Researcher: The target is a DUF1524 domain-containing protein from Enterococcus faecalis, with the sequence MISDRYLTYFDQVFPDYLPNPVPKKYTWNEFLLDNFTKFDRVHQDPQLKRFAELTHSIGNITVVPLGFNSGRSLSFKDYWDYSLEQLSIFLASFHSWESYVHTYEMQPFLNEQYQPVALWKNHLKKDPFILPQNIEEINEYLVQVNQRIEKRGQRIVNRL

The starting minibinder is MKRRFLELLARVLKHLYREADGDDVDVKVYDKDDDDYDEDEVEDALKDGDEVYDVADPGGMDFVVIVRRRRR

Backbone model:
Amino acid sequence: MISDRYLTYFDQVFPDYLPNPVPKKYTWNEFLLDNFTKFDRVHQDPQLKRFAELTHSIGNITVVPLGFNSGRSLSFKDYWDYSLEQLSIFLASFHSWESYVHTYEMQPFLNEQYQPVALWKNHLKKDPFILPQNIEEINEYLVQVNQRIEKRGQRIVNRL
Amino acid sequence: MKRRFLELLARVLKHLYREADGDDVDVKVYDKDDDDYDEDEVEDALKDGDEVYDVADPGGMDFVVIVRRRRR
Repeated sequence: MISDRYLTYFDQVFPDYLPNPVPKKYTWNEFLLDNFTKFDRVHQDPQLKRFAELTHSIGNITVVPLGFNSGRSLSFKDYWDYSLEQLSIFLASFHSWESYVHTYEMQPFLNEQYQPVALWKNHLKKDPFILPQNIEEINEYLVQVNQRIEKRGQRIVNRL
Repeated sequence: MKRRFLELLARVLKHLYREADGDDVDVKVYDKDDDDYDEDEVEDALKDGDEVYDVADPGGMDFVVIVRRRRR
């Protein structure tokens, strides 16, 4: 499902990207279909288009402890850098983070010290309630996350 | 299309667990947002001693993974 943070952003900045009313369980696949078939607007934003295409890819998902999603704030669960920061702290307390990284091929999201890299400049502020102010800010994250999703997907495929 | 992706994910996870642990496991992936989803599936798996995990992604997928390990 698309998070409330992205829906709030689109409603403020690109209200034409959303259906009216927005479905209760609105997915990136539904967003892609609504915008490619009706308005061709996602096609004009190549990073947003690519992000929506990568939503259902093996590079974009990972296994987490049961209940981890309930512990994530709706404000930052859409951001891999924030989510991995929390996950790494939790798993490191059980000395499990490095084995997790190798099992699930999380390296493309990490530096050489197994620390999640910042994918968006506002990650450095560590405030999950800061919304993107413009398309450049959302595209900064999309460029970074798309590249890493693709690289992770390739690493997983290479092990099959 | 979504069912096919869940089956792909299950096969990928089975392979990753075999390479990491040498385990021959059964993996099932369910979408908790499906109208047909039965929360008793998770409760039954936990009662049976299966490992149950969530799935995380930036898009907020609500999948659950059930892993049943076989005796070596």

Modeller: Everything said here about structures and binding comes from computed predictions, not measurements.

Researcher: What does A56L do in the binder's second strand?

Modeller: It is predicted to stabilize the complex and becomes the incumbent. Binder A56 pairs its backbone with target T62, but its methyl group reaches only V64. Leucine keeps the pairing and rests against target T62, V64, W80 and S83, probably filling space that alanine leaves empty.

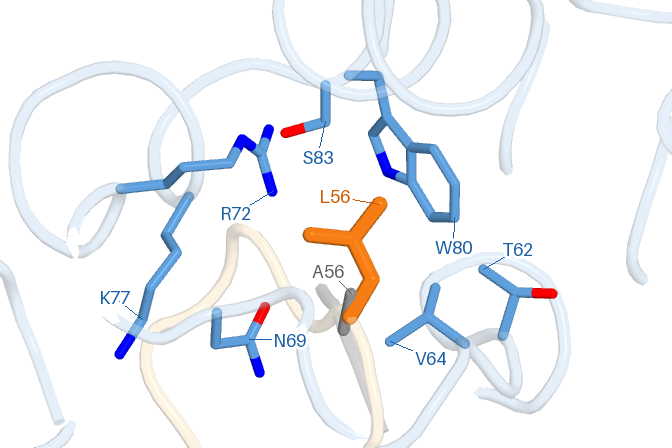
A56L near target T62, V64, W80 and S83, with the old side chain gray, the new one orange and target residues blue. Throughout, dashed lines are the polar contacts of just the one model drawn; only those that persist from model to model count as bonds in the text.

Researcher: And H15V, in the first helix?

Modeller: The prediction is that it destabilizes the complex. Histidine and valine both touch target L160, so that contact explains little. Elsewhere, binder G60 loses its backbone hydrogen bond to target M1, and binder Y17 its packing against Y104.

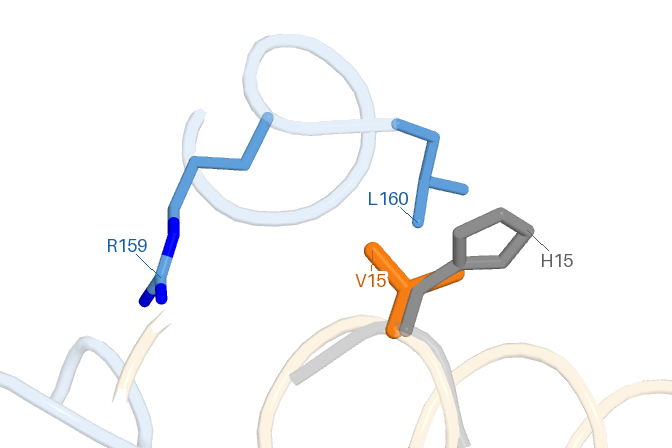
H15V beside target R159 and L160.

Researcher: What about F5L/L16M/D57S?

Modeller: Predicted stability is essentially unchanged, so the incumbent stays. In the first helix, L5 adds target I58 to the phenylalanine's contacts, and M16 reaches T103 as well as R159. In the loop, S57 trades contact with target I61 for a hydrogen bond to the N60 backbone. Binder Y17 lets go of Y104, so gains and losses may cancel.

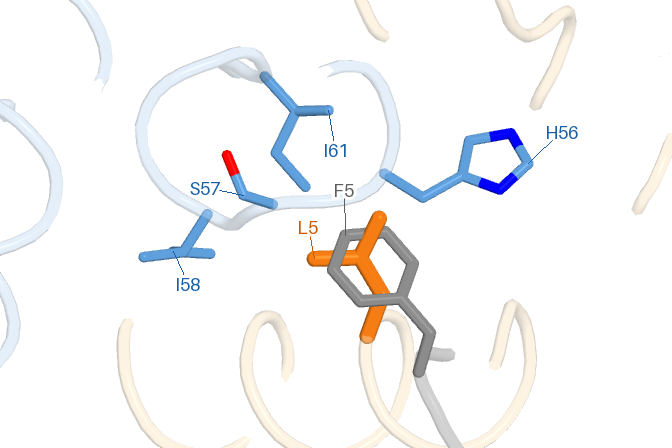
F5L among target H56, S57, I58 and I61.

Researcher: How does Y17L/A20V/L46N fare?

Modeller: It is predicted to destabilize the complex severely. Binder Y17 stacks against target Y104 and hydrogen-bonds to it, whereas leucine has no hydroxyl and hardly reaches it. V20 loses the alanine's contact with target T103. Position 46, in the second helix, only grazes target L66 either way, though asparagine might weaken the binder's own packing. The three effects cannot be separated.

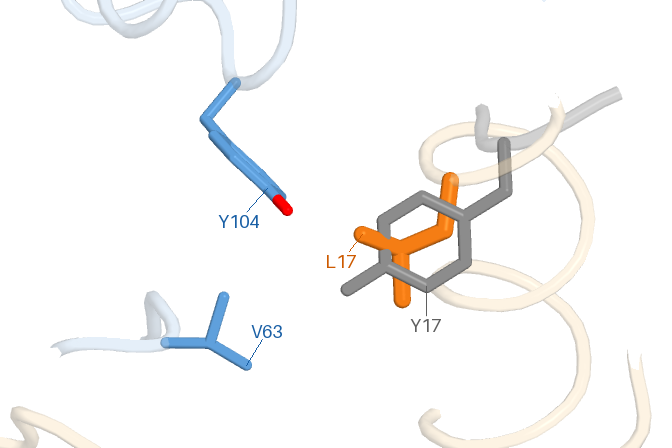
Y17L near target V63 and Y104.

Researcher: What happens with L16M alone?

Modeller: This replacement is expected to destabilize the complex. The side chain moves from target R159 to Y104 and I156, while binder Y17 loses Y104 and binder E19 loses its salt bridge to R159. In this setting, the flexible methionine may unsettle its neighbours.

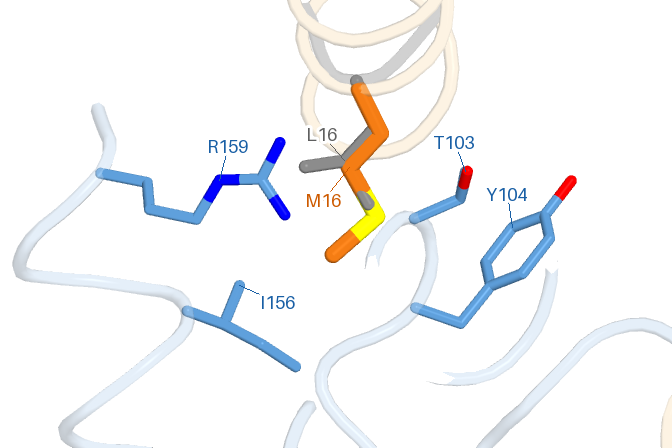
L16M with target T103, Y104, I156 and R159.

Researcher: Back on the strand, what does L56W give?

Modeller: No appreciable change in predicted stability, and leucine stays. Tryptophan keeps the leucine's contacts, adds target R72, Y79 and L84, and hydrogen-bonds to the K77 backbone. However, binder V55 and F63 both come away from target I61. The site seems to accept a large ring, at some cost nearby.

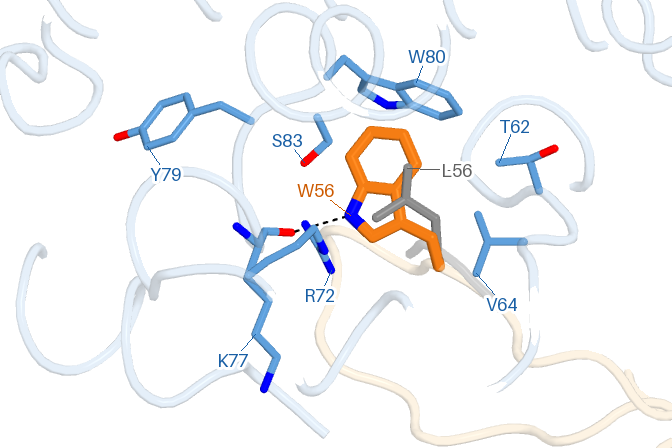
L56W among target T62, V64, R72, K77, Y79, W80 and S83.

Researcher: And E41K/E51D/L56E?

Modeller: A large destabilization of the complex is predicted. Binder positions 41, in the second helix, and 51, in the second strand, have no lasting target contact before or after. E56 hydrogen-bonds to target S83 but gives up side-chain packing against T62 and W80. A charge in this largely nonpolar site is the likeliest cause, though the other replacements could affect the fold.

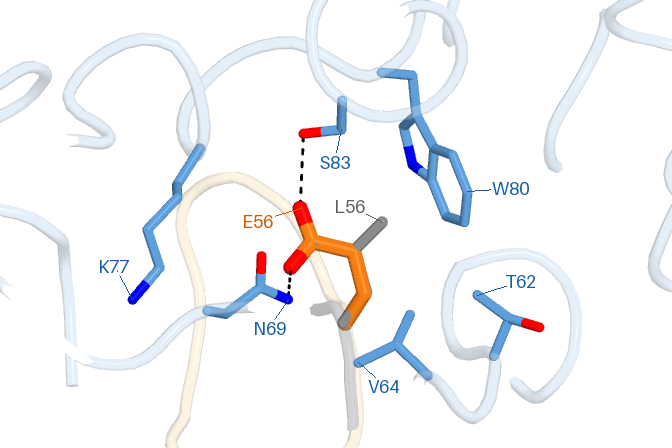
L56E near target T62, V64, W80 and S83.

Researcher: What about F5A/L13K/E19A, all in the first helix?

Modeller: Together they are predicted to destabilize the complex, and the binder shifts on the target. A5 touches only target I58, where phenylalanine covers H56, S57 and I61. K13 gives up the leucine's contact with V63 and scarcely meets Y104, and A19 cannot form the salt bridge to R159. The helix probably loses anchoring along its length.

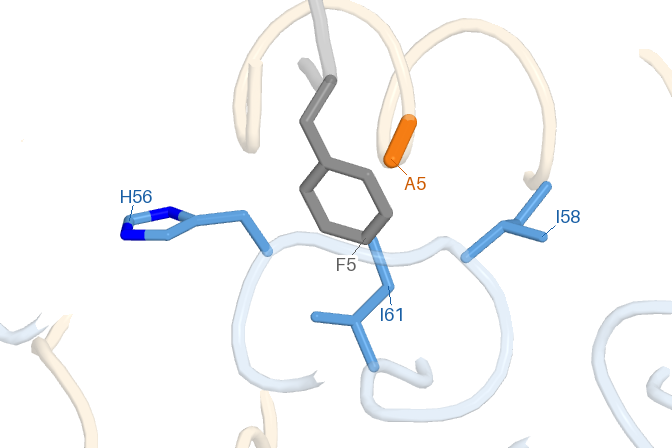
F5A near target H56, I58 and I61, with the old binder laid onto the new pose.

Researcher: How does D33E/D54Q/V65A compare?

Modeller: It is predicted to destabilize the complex strongly. In a binder loop, E33 still touches target K25 but loses a backbone hydrogen bond to it. Q54 keeps its strand pairing with V64 and adds hydrogen bonds to the F68 and N69 backbone. A65, in the third strand, loses a marginal contact with target V63. Binder L56 also leaves W80, and Y17 leaves Y104, but the contacts do not clearly explain so large a loss.

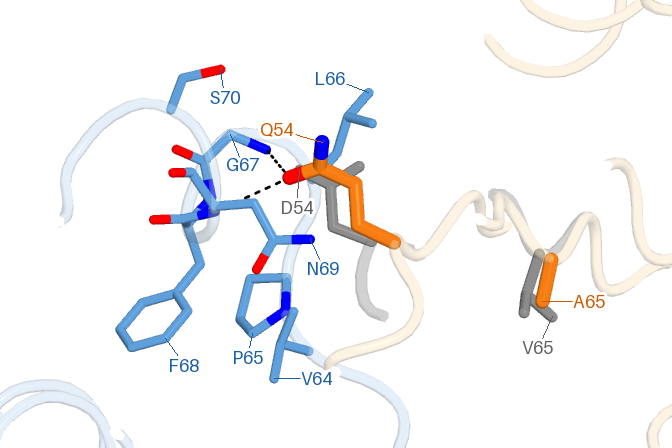
D54Q and V65A with target V64, L66, G67, F68 and N69.

Researcher: What does F5L/D57S/P58S do?

Modeller: This variant is predicted to stabilize the complex and takes over as the incumbent. L5 again adds target I58, and S57 lies against N60 instead of I61. Binder P58 simply rests on target D78 and W80. Serine touches F51 and W80 and hydrogen-bonds to N60, Y141 and the D78 backbone. Unlike proline, it has a backbone NH and a hydroxyl, which plausibly suit these polar partners. The gain comes despite binder Y17 losing Y104.

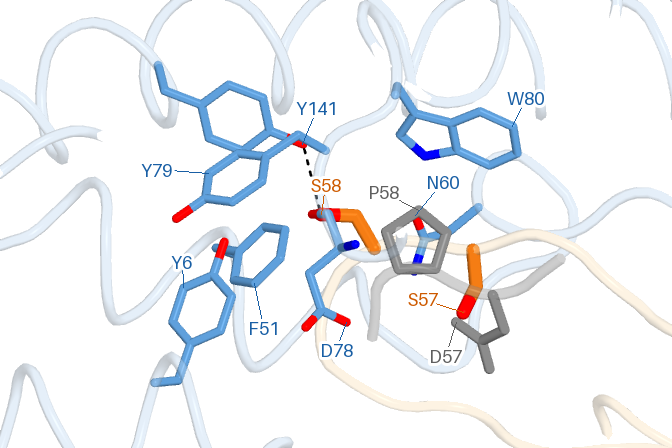
P58S and D57S near target F51, N60, D78, W80 and Y141.

Researcher: What does L16M do on this incumbent?

Modeller: It leaves predicted stability about level and is not kept. Methionine swaps target Y104 for T103 and R159, while binder L13 picks up Y104. Its effect apparently depends on its surroundings. This variant also differs from the earlier F5L/L16M/D57S only by P58S, and it matches a better incumbent, which points to S58 as the source of that gain.

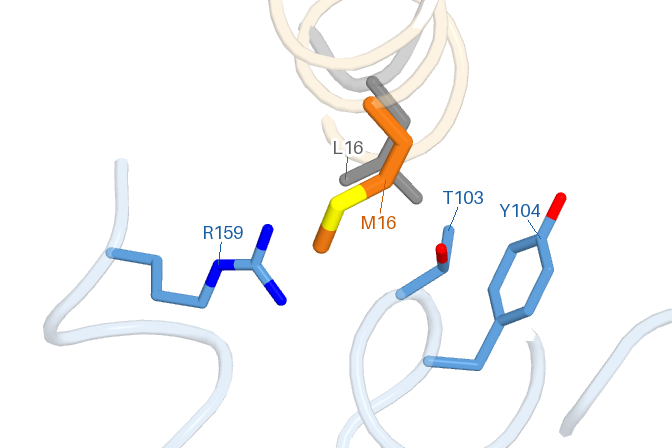
L16M beside target T103, Y104 and R159.

Researcher: And V12A, in the first helix?

Modeller: The complex is predicted to be about as stable as before, so valine stays. Alanine keeps target L160 but loses I58 and I156. Neighbouring side chains may cover this hydrophobic patch well enough.

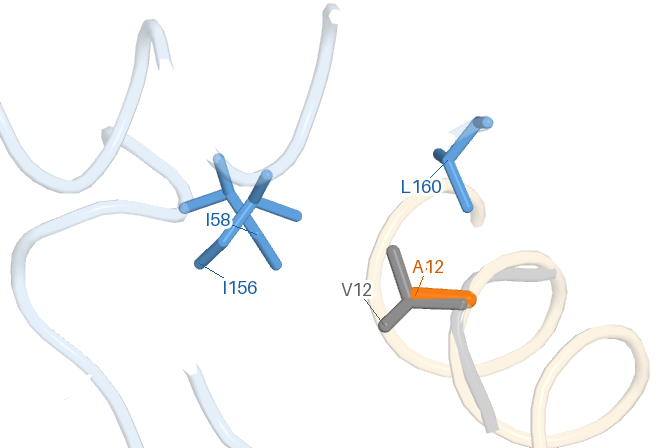
V12A near target I58, I156 and L160.

Researcher: What about L8E/V12A/F63M?

Modeller: That combination is predicted to destabilize the complex. E8 nearly loses the leucine's contact with target I58, A12 now only brushes L160, and binder H15 loses its hydrogen bond to the R159 backbone. M63, in the third strand, still meets target I61. Since V12A alone is tolerated, thinning two contacts with I58 at once may be the trouble, although F63M could contribute.

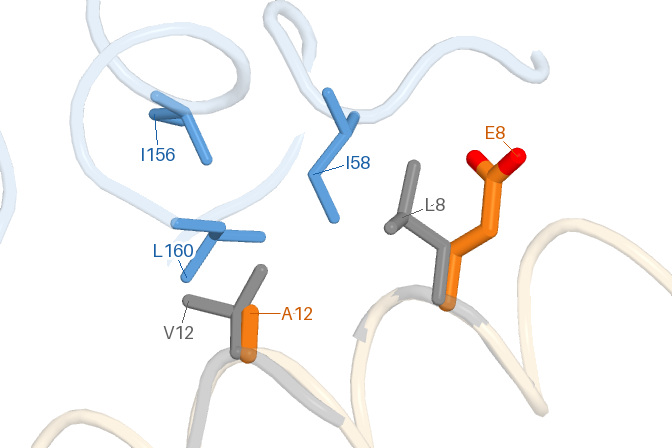
V12A and L8E with target I58, I156 and L160.

Researcher: Does D48E, in the second helix, change anything?

Modeller: Predicted stability hardly moves, and the incumbent stands. Neither side chain makes a persistent target contact, and the charge is the same.

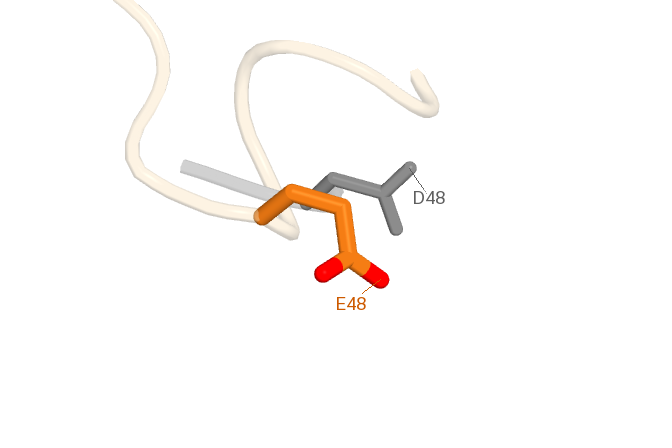
D48E, with no target residue close enough to be drawn.

Researcher: How about L8E/H15V/M61L?

Modeller: It comes out neutral for predicted stability and is not carried forward. With V12 present, E8 keeps contact with target I58. V15 touches L160 but loses the hydrogen bond to R159, and L61, in the loop, keeps I61 while losing H56 and N60. The contacts do not explain why H15V is tolerated here yet unfavorable earlier.

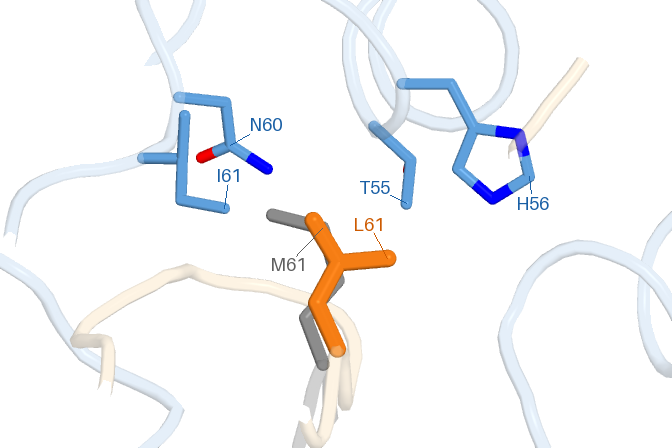
M61L near target T55, H56, N60 and I61.

Researcher: And A10R, in the first helix?

Modeller: It is predicted neither to stabilize nor to destabilize the complex, so alanine stays. Neither residue engages the target, and the arginine presumably points into solvent.

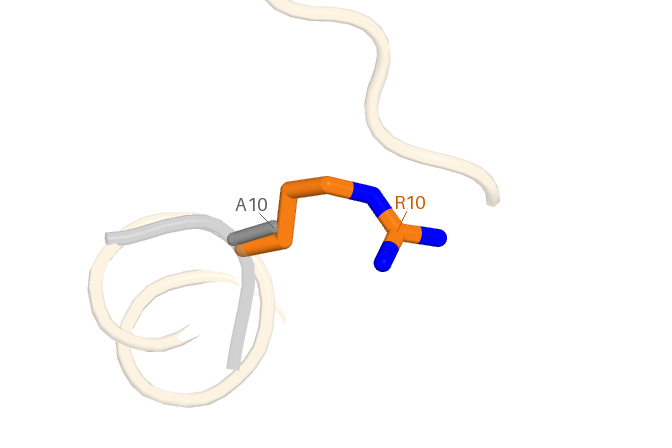
A10R, with no target residue near enough to be shown.

Researcher: What does L56E/S57D/S58P do?

Modeller: The predictions have it destabilizing the complex by a wide margin. E56 gains a salt bridge to target R72 and a hydrogen bond to S83, but loses packing against T62, F68 and W80. D57 moves from target N60 to I61, and P58 forfeits the hydrogen bonds to N60, D78 and Y141. Both earlier gains are undone together, and the salt bridge does not appear to compensate.

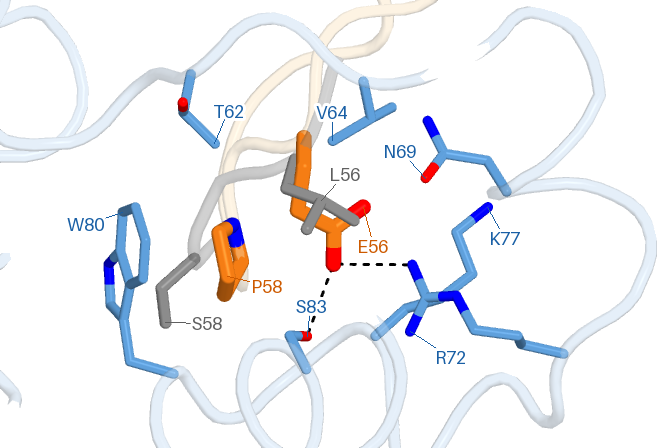
L56E and S58P with target T62, V64, R72, W80 and S83.

Researcher: Which design is best overall?

Modeller: The incumbent carrying F5L/A56L/D57S/P58S, which is predicted to form a much more stable complex than the start, with a confidently modelled interface. Its sequence is MKRRLLELLARVLKHLYREADGDDVDVKVYDKDDDDYDEDEVEDALKDGDEVYDVLSSGGMDFVVIVRRRRR

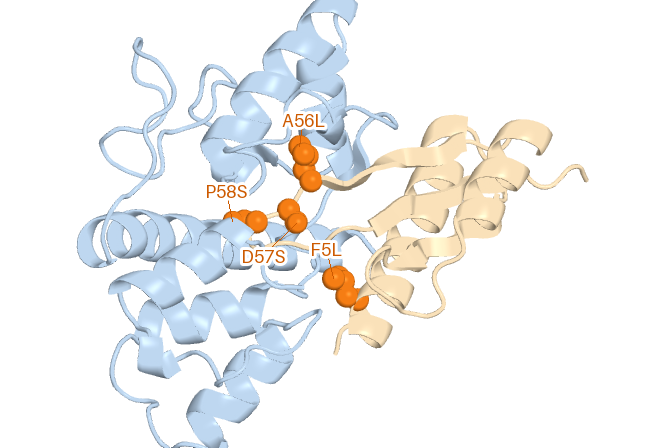
The final complex, with the target pale blue, the binder pale orange and side chains that differ from the start as orange spheres.

Researcher: What does this target want from a binder?

Modeller: The predictions favor a strand whose backbone pairs with target T62 and V64 through binder positions 56 and 54. Position 56 wants a sizeable hydrophobic side chain against target V64 and W80: leucine suffices, and tryptophan adds no benefit. At binder 58 they favor serine, small and able to hydrogen-bond with target N60, D78 and Y141.

They also favor a nonpolar face on the first helix, with binder positions 5, 8, 9, 12, 13 and 16 covering target I58, I61, V63, Y104 and L160, and with H15 and E19 meeting R159. That face tolerates some trimming, and conservative or solvent-facing replacements such as D48E and A10R matter little.

The predictions argue against proline at binder 58, against stripping several helix contacts at once, and against glutamate at 56, though that appears only alongside other replacements. Extra contacts alone do not make a design better.